Biochemist: How does a binder grip a helical surface where small, greasy side chains lie among lysines, arginines and polar groups? That is the problem posed by this site on a TraR/DksA C4-type zinc finger protein from Myxococcota.

The target sequence: MTPHAEEAEELSPEEIEALRLTLGSLKLELKSQIEASAAAAQPVELDQQAVGRLSRMDSLQSQQMAKATRQQLSLRLAQCSAALLCVERGVYGLCRSCEEPIGIARLTAKPEAAFCLECQNSADRR

The starting design, a 91-residue minibinder: RSEAERLLTDLALAAPDAIQEAQRHDPDPVALVEFDDELERLREEAEEGEDERFVLRIPFEGLDGQRFEITITARPGEPIRVEMRPRRRPQ

The predicted pose of the binder on its target:
Amino acid sequence: MTPHAEEAEELSPEEIEALRLTLGSLKLELKSQIEASAAAAQPVELDQQAVGRLSRMDSLQSQQMAKATRQQLSLRLAQCSAALLCVERGVYGLCRSCEEPIGIARLTAKPEAAFCLECQNSADRR
Amino acid sequence: RSEAERLLTDLALAAPDAIQEAQRHDPDPVALVEFDDELERLREEAEEGEDERFVLRIPFEGLDGQRFEITITARPGEPIRVEMRPRRRPQ
């Protein structure tokens, strides 16, 4: 059987260094956004008449979006920290599941990615 | 390359799943930023050669005020262990 899907190639040292710098900048940005989102999550107390009911619904939607944003940012922060350690260990850019290269195209879009596209898709189907 | 760096990297790669589990309790976001600071402390410890195991603890308080602690443990020859349990206060 001969697969003809395009295979990702290993990163050059220059690509690894550029992505390391990007990961460092992304990590700082994520920390800043997490701090800002904590302020947005403050509860709102209002009188609960009909007008207050509409205002309360808007506040609840804002709190849910802030929570979802915080969850995504925190997950990405942990992924960036792990990716930077992989750079130091010399294994950055390899899929954690199959150990094949993740590829520059995927890592340019998501430098903190830990799985190649194929393994990520397999995990999503489970 | 030291085995300590390998253990630490494996521990760090387990942290996203542990953080995702903690998020069911809507933790204080600052506690999750502190995860990164603790990981850096462990990295420095690994460079100093004290390295038979690594333990990362993330204490946090959930939305209802209940306290939890996530513990991620890396030991040579063992799988990464992730635990989350209520943190008891009274002593």
């Amino acid at each position: 059987m001969t697969p003809h899907a395009e295979e990702a190639e290993e990163l050059s040292p220059e690509e690894i260094e550029a992505l390391r710098l990007t990961l460092g900048s992304l990590k700082l940005e994520l920390k800043s956004q997490i701090e800002a989102s904590a302020a947005a999550a403050q509860p709102v107390e209002l009188d609960q008449q009909a007008v207050g009911r509409l205002s309360r619904m808007d506040s609840l939607q804002s709190q849910q979006m802030a929570k979802a944003t915080r969850q995504q940012l925190s997950l990405r922060l942990a992924q960036c920290s792990a990716a930077l350690l992989c750079v130091e260990r010399g294994v950055y850019g390899l899929c954690r599941s199959c150990e094949e290269p993740i590829g520059i195209a995927r890592l340019t879009a998501k430098p903190e990615a830990a799985f190649c596209l194929e393994c990520q898709n397999s995990a999503d189907r489970r | 390359r030291s085995e300590a760096e390998r253990l630490l990297t494996d521990l760090a790669l387990a942290a996203p799943d542990a953080i995702q589990e903690a998020q069911r309790h809507d933790p204080d976001p600052v506690a999750l930023v502190e995860f990164d600071d603790e990981l850096e402390r462990l990295r420095e410890e690994a460079e100093e050669g004290e390295d038979e195991r690594f333990v990362l603890r993330i204490p946090f308080e959930g939305l209802d005020g209940q306290r939890f602690e996530i513990t991620i443990t890396a030991r040579p020859g063992e799988p990464i262990r992730v635990e989350m349990r209520p943190r008891r206060r009274p002593q």

Structural biologist: It has to cover the nonpolar patches while giving the charges partners. The starting binder lays its first helix along target A78, A82 and C86, while D36 and D37 on its second helix pair with target lysines. All structures and binding effects here are computed, not measured, and may be mistaken.

Biochemist: Each round is compared with the baseline, the best design so far. What does L13F do?

Structural biologist: It ranks worse. L13, on the first helix, rests against target A82, C86 and R96. Phenylalanine keeps these and also reaches A114, so extra contact is not enough; the rigid ring may fit less comfortably.

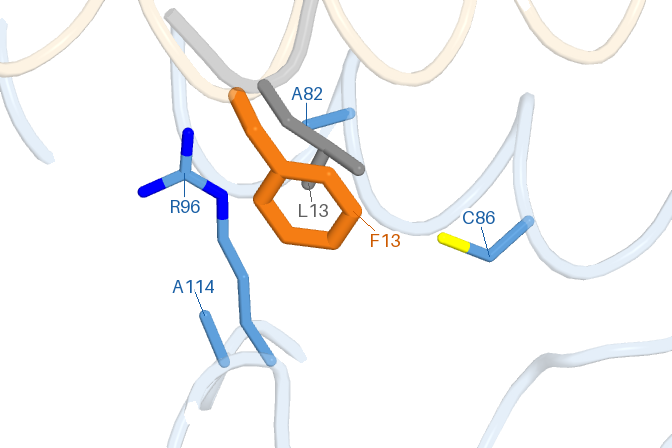
L13F beside target A82, C86, R96 and A114, with the old side chain gray, the new one orange and target residues blue. Dashes in these pictures mark polar contacts in a single prediction; the text goes by what most predictions agree on, which may be fewer bonds.

Biochemist: And T9I, one helical turn earlier?

Structural biologist: Predicted affinity is lower. Threonine lies against target R89, and isoleucine adds L85. It also gives up a hydroxyl, which might be useful beside a charged residue.

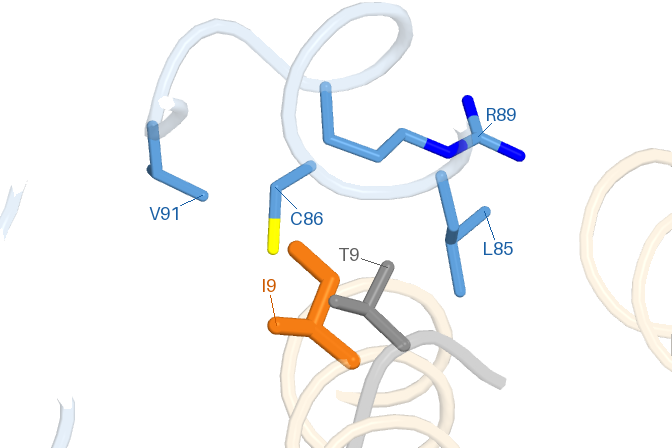
T9I with target L85, C86, R89 and V91.

Biochemist: What about V30Q, in the binder's first strand?

Structural biologist: This ranks better and becomes the baseline. Valine has no lasting contact with the target, whereas the longer, polar glutamine hydrogen-bonds to target R70, a likely source of the gain. Elsewhere, binder T9 picks up target L85, and binder L13 loses its packing against R96.

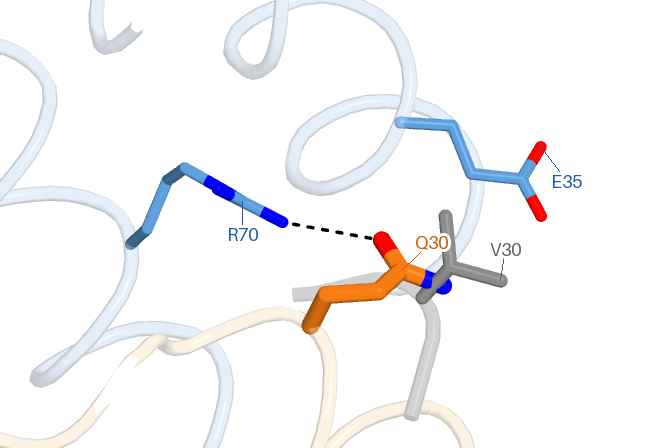
V30Q with target E35 and R70.

Biochemist: Next door, A31L?

Structural biologist: Predicted binding is weaker. Neither side chain settles against the target. Binder L13 trades a backbone hydrogen bond to target R96 for packing, and binder P29 meets target A38, but these shifts give no clear explanation.

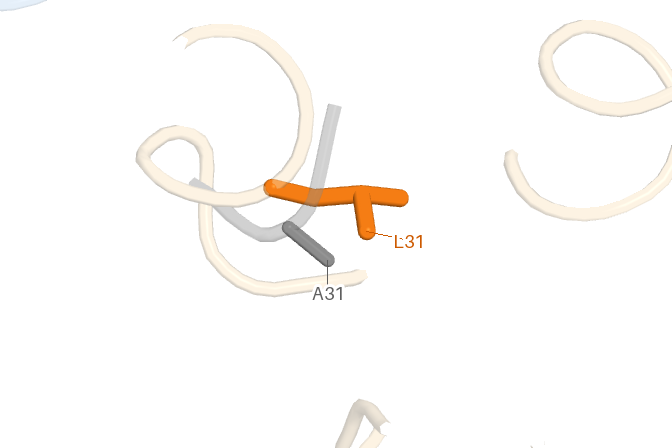
A31L, with no target residue near enough to draw.

Biochemist: How does E5L/P29I fare?

Structural biologist: Predicted affinity is higher, and both mutations join the baseline. E5, on the first helix, only grazes target R89; leucine lies against E88 and R89, plausibly using their carbon-rich stems. In the strand, isoleucine loses proline's contact with target R70. Binder L13 and R43 also gain packing against target R96 and E88, respectively. Neither mutation is tested alone, so the credit cannot be divided.

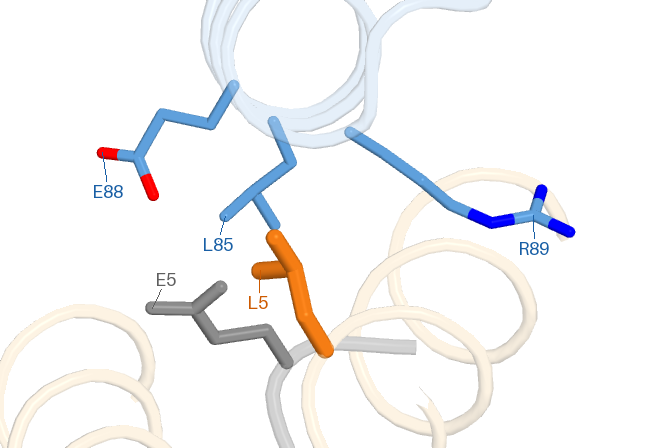
E5L with target L85, E88 and R89.

Biochemist: What happens with R43L, on the second helix?

Structural biologist: The design ranks worse. Arginine does two jobs, leaning on target L85 and forming a salt bridge with E88. Leucine keeps only the L85 contact, so the missing charge pair is the likely cost. Binder P27 also loses its backbone hydrogen bond to target Q71.

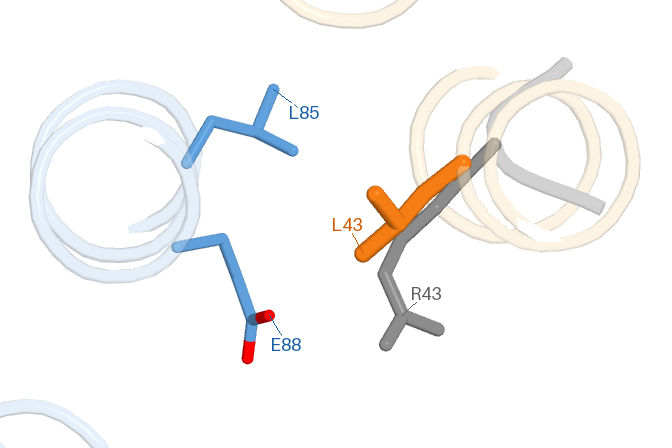
R43L with target L85 and E88.

Biochemist: And T9V/H25Q?

Structural biologist: Predicted binding is much weaker. T9 now nestles among target L85, C86 and R89, and valine loses C86. Binder L5 and L13 also slip off target E88 and A82, respectively. Position 25, in the first helix, holds no stable target contact either way, though this pair cannot clear it of blame.

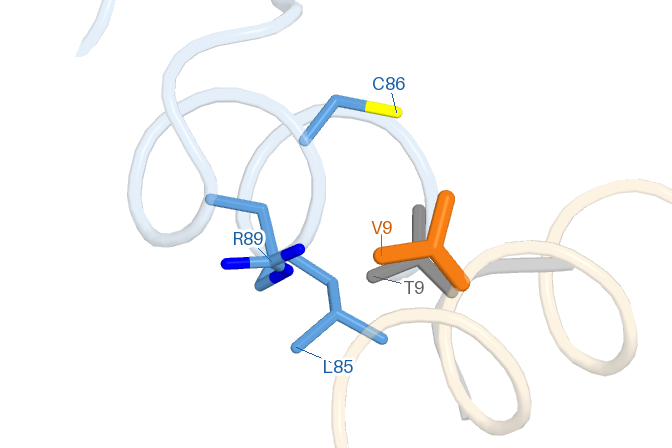
T9V with target L85, C86 and R89.

Biochemist: What about T9V/R43L?

Structural biologist: It ranks far worse. Valine again loses target C86, and leucine gives up the bridge to E88. Binder F35 and L39 come away from target A78 and L85. A new salt bridge between binder D26 and target K67 evidently does not compensate.

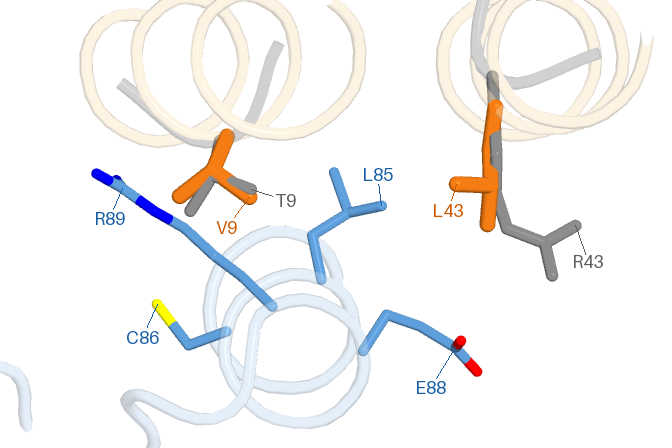
T9V/R43L with target L85, C86, E88 and R89.

Biochemist: What does D26G do, in the loop after the first helix?

Structural biologist: Predicted affinity is much lower. Both residues merely brush target Q71, so the contacts do not explain it. Glycine may make the loop too flexible to hold its shape.

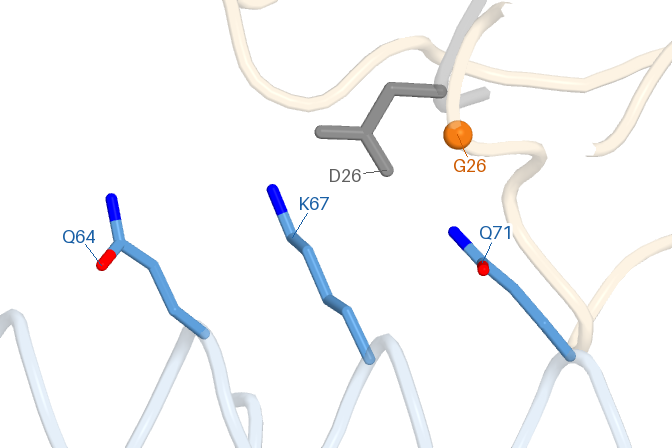
D26G with target Q64, K67 and Q71.

Biochemist: And two loop mutations, L32T/L63Q?

Structural biologist: Together they rank worse. L32 sits against target S74, and L63 lightly touches Q64 and K67; neither polar replacement keeps a stable contact. Binder R43 also stops packing against target E88. Either substitution could be responsible.

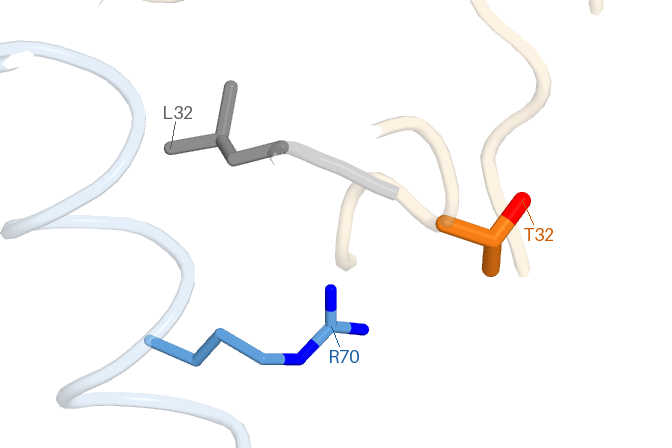
L32T near target R70, with the old binder overlaid on the new pose.

Biochemist: How does L13F behave on the present baseline?

Structural biologist: Predicted binding is far weaker. The ring reaches target A114 as before, but leucine's backbone hydrogen bond to R96 disappears. Binder L8 and T9 lose target L85 and C86, and binder Q23 loses its bond to the Q71 backbone. That suggests the extra bulk unseats the helix.

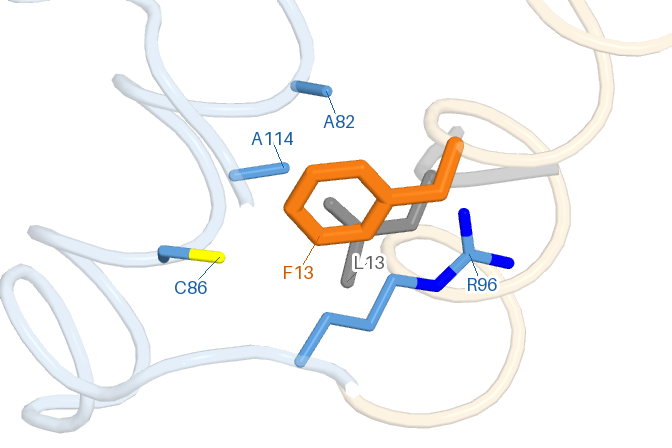
L13F with target A82, C86, R96 and A114.

Biochemist: What about L32Q?

Structural biologist: It ranks below the baseline. Like threonine, glutamine gives up the contact with target S74, and binder R43 again loses packing against E88. With position 63 unchanged, this suggests that leucine's nonpolar surface at 32 matters in itself.

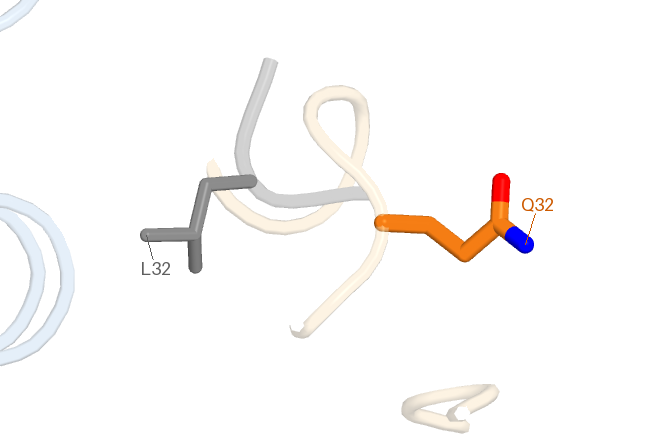
L32Q, with the old binder overlaid on the new pose and no target residue near enough to draw.

Biochemist: And T9V/D26G?

Structural biologist: That ranks far worse. The mutations alter both the helix contact with target L85, C86 and R89 and the loop near Q71. No reliable bound arrangement emerges, so the new contacts cannot be described.

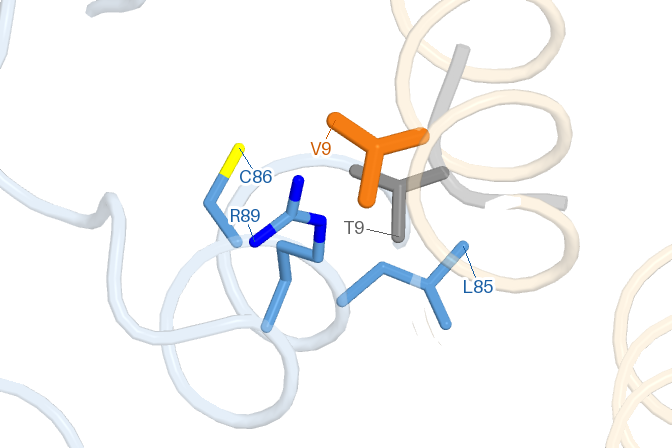
T9V with target L85, C86 and R89.

Biochemist: What of the aromatic pair T9Y/L32W?

Structural biologist: Predicted affinity is far lower. Large rings replace the threonine beside target L85, C86 and R89 and the leucine against S74. Crowding is conceivable, but the binder's placement is too uncertain to show it.

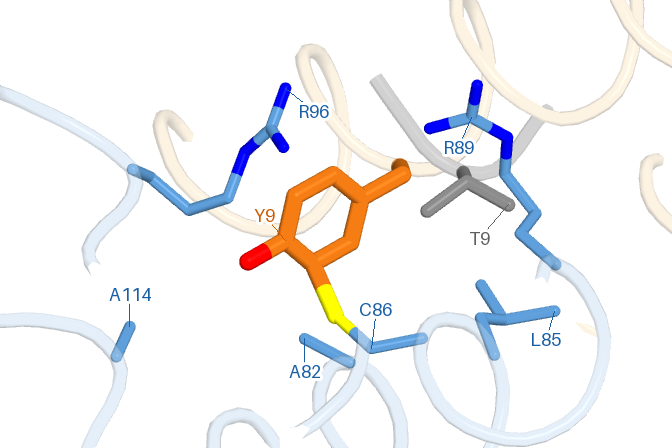
T9Y with target A82, L85, C86, R89, R96 and A114.

Biochemist: How about P16A, within the first helix?

Structural biologist: Predicted binding is stronger, and the baseline takes on A16. Proline touches target A78 and Q79, alanine only A78. Binder D26 gains a backbone hydrogen bond to target Q71, but binder L13 loses C86 and its bond to R96, and L39 loses L85. Since contacts mostly shrink, the benefit may come from the helix itself: alanine restores the backbone NH that proline lacks.

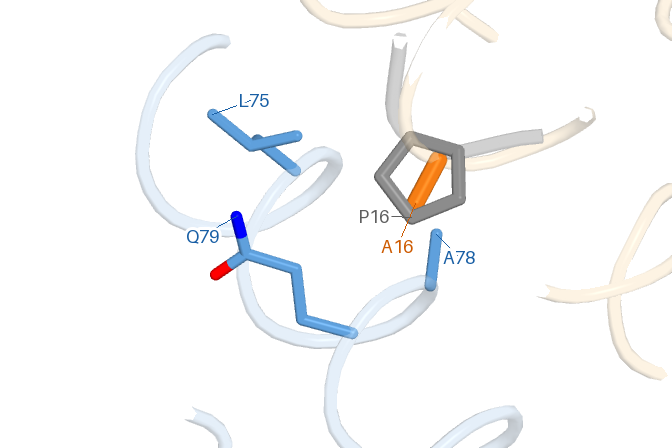
P16A with target L75, A78 and Q79.

Biochemist: And D28Y/Q30N?

Structural biologist: It ranks much worse. In the loop, tyrosine reaches target A68, where aspartate only skims Q71. Q30 hydrogen-bonds to target S74 and to both the side chain and backbone of R70; the shorter asparagine keeps only the R70 side-chain bond and leans on Q71. Binder D26, P27 and A31 lose backbone bonds to target Q71 or S74 too. This network seems to unravel, though either mutation could trigger it.

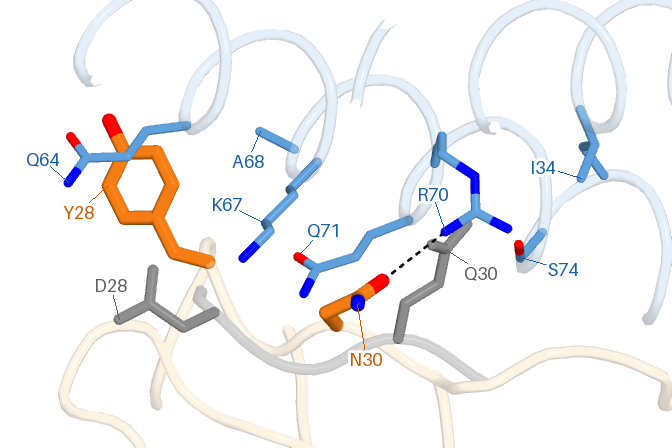
D28Y/Q30N with target I34, Q64, K67, A68, R70, Q71 and S74.

Biochemist: What does T9V do alone?

Structural biologist: Predicted binding is much weaker. Valine keeps target L85 and C86 but exchanges R89 for R96, and the distant backbone bonds from binder D26 and P27 to target Q71 vanish. Valine is nearly threonine's shape, so this points to the hydroxyl, as the isoleucine result does. No hydrogen bond from it to the target is evident, however, so its role remains an inference.

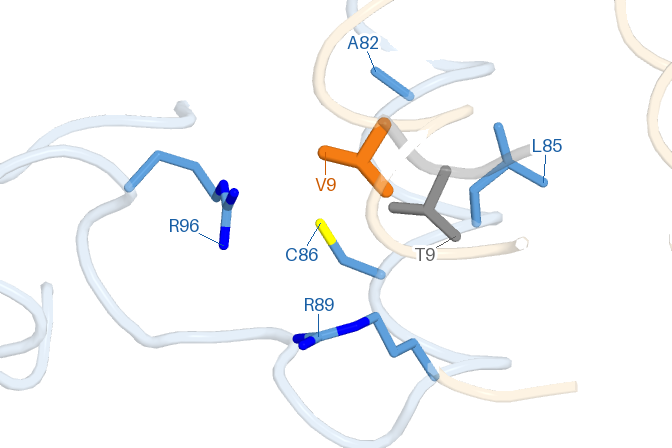
T9V with target A82, L85, C86, R89 and R96.

Biochemist: And E34Q, on the binder's second helix?

Structural biologist: It ranks about the same, and the baseline keeps E34. Neither residue engages the target steadily, so this charge appears to matter little.

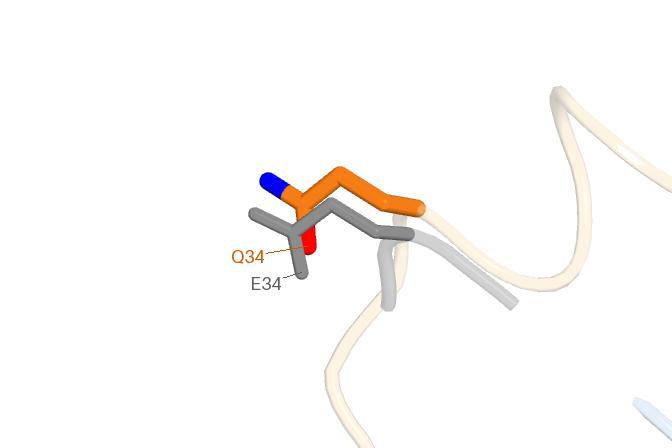
E34Q, with no target residue near enough to draw.

Biochemist: What about E34Q/R43L?

Structural biologist: Predicted affinity is much lower. Position 34 still makes no lasting contact, while leucine keeps target L85 but forfeits the E88 salt bridge. Binder D10 replaces D17 as the partner of target R96, and binder I19 leaves target L75. Since E34Q alone is neutral and R43L alone is unfavorable, R43L is the likelier cause.

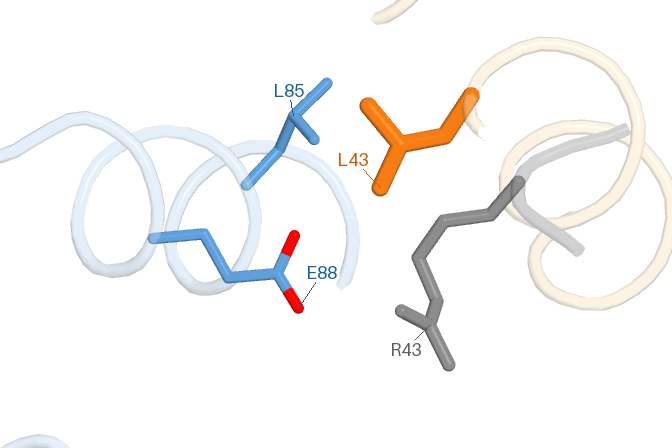
R43L with target L85 and E88.

Biochemist: Which design comes out best overall?

Structural biologist: The one carrying E5L/P16A/P29I/V30Q. It ranks far better than the start, and its interface is predicted with confidence.

Its sequence: RSEALRLLTDLALAAADAIQEAQRHDPDIQALVEFDDELERLREEAEEGEDERFVLRIPFEGLDGQRFEITITARPGEPIRVEMRPRRRPQ

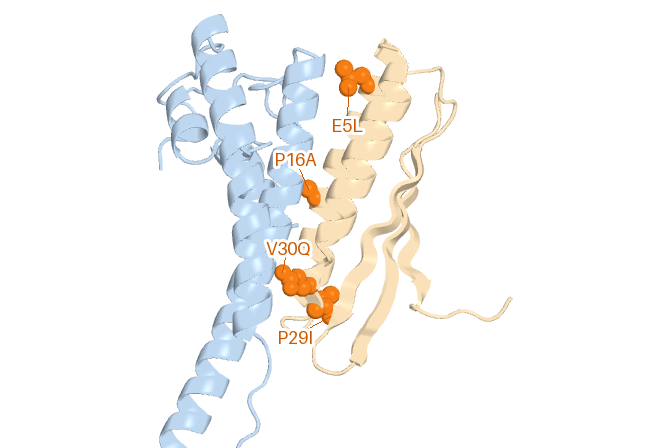
The final complex, with the target pale blue, the binder pale orange and side chains that differ from the start as orange spheres.

Biochemist: So what does this target want from a binder?

Structural biologist: The predictions favor a first helix with modestly sized side chains: threonine at 9 against target L85, C86 and R89, leucine at 13 against A82 and R96, and alanine at 16 over A78. Leucine at 5 covers target E88 and R89, though it is supported only together with I29.

Around target R70, Q71 and S74, they favor hydrogen bonding, from glutamine at binder position 30 and from the neighboring backbone, with D26 and L32 retained. On the second helix, arginine at 43 suits target E88. Binder D36 and D37 pair with the target's lysines, and V33 and F35 supply nonpolar packing, although those four positions are never varied.

They disfavor valine or isoleucine at 9, phenylalanine at 13, glycine at 26, leucine at 31 or 43, and a polar replacement at 32. On this surface, the models favor a close fit with polar partners preserved over simply adding hydrophobic bulk.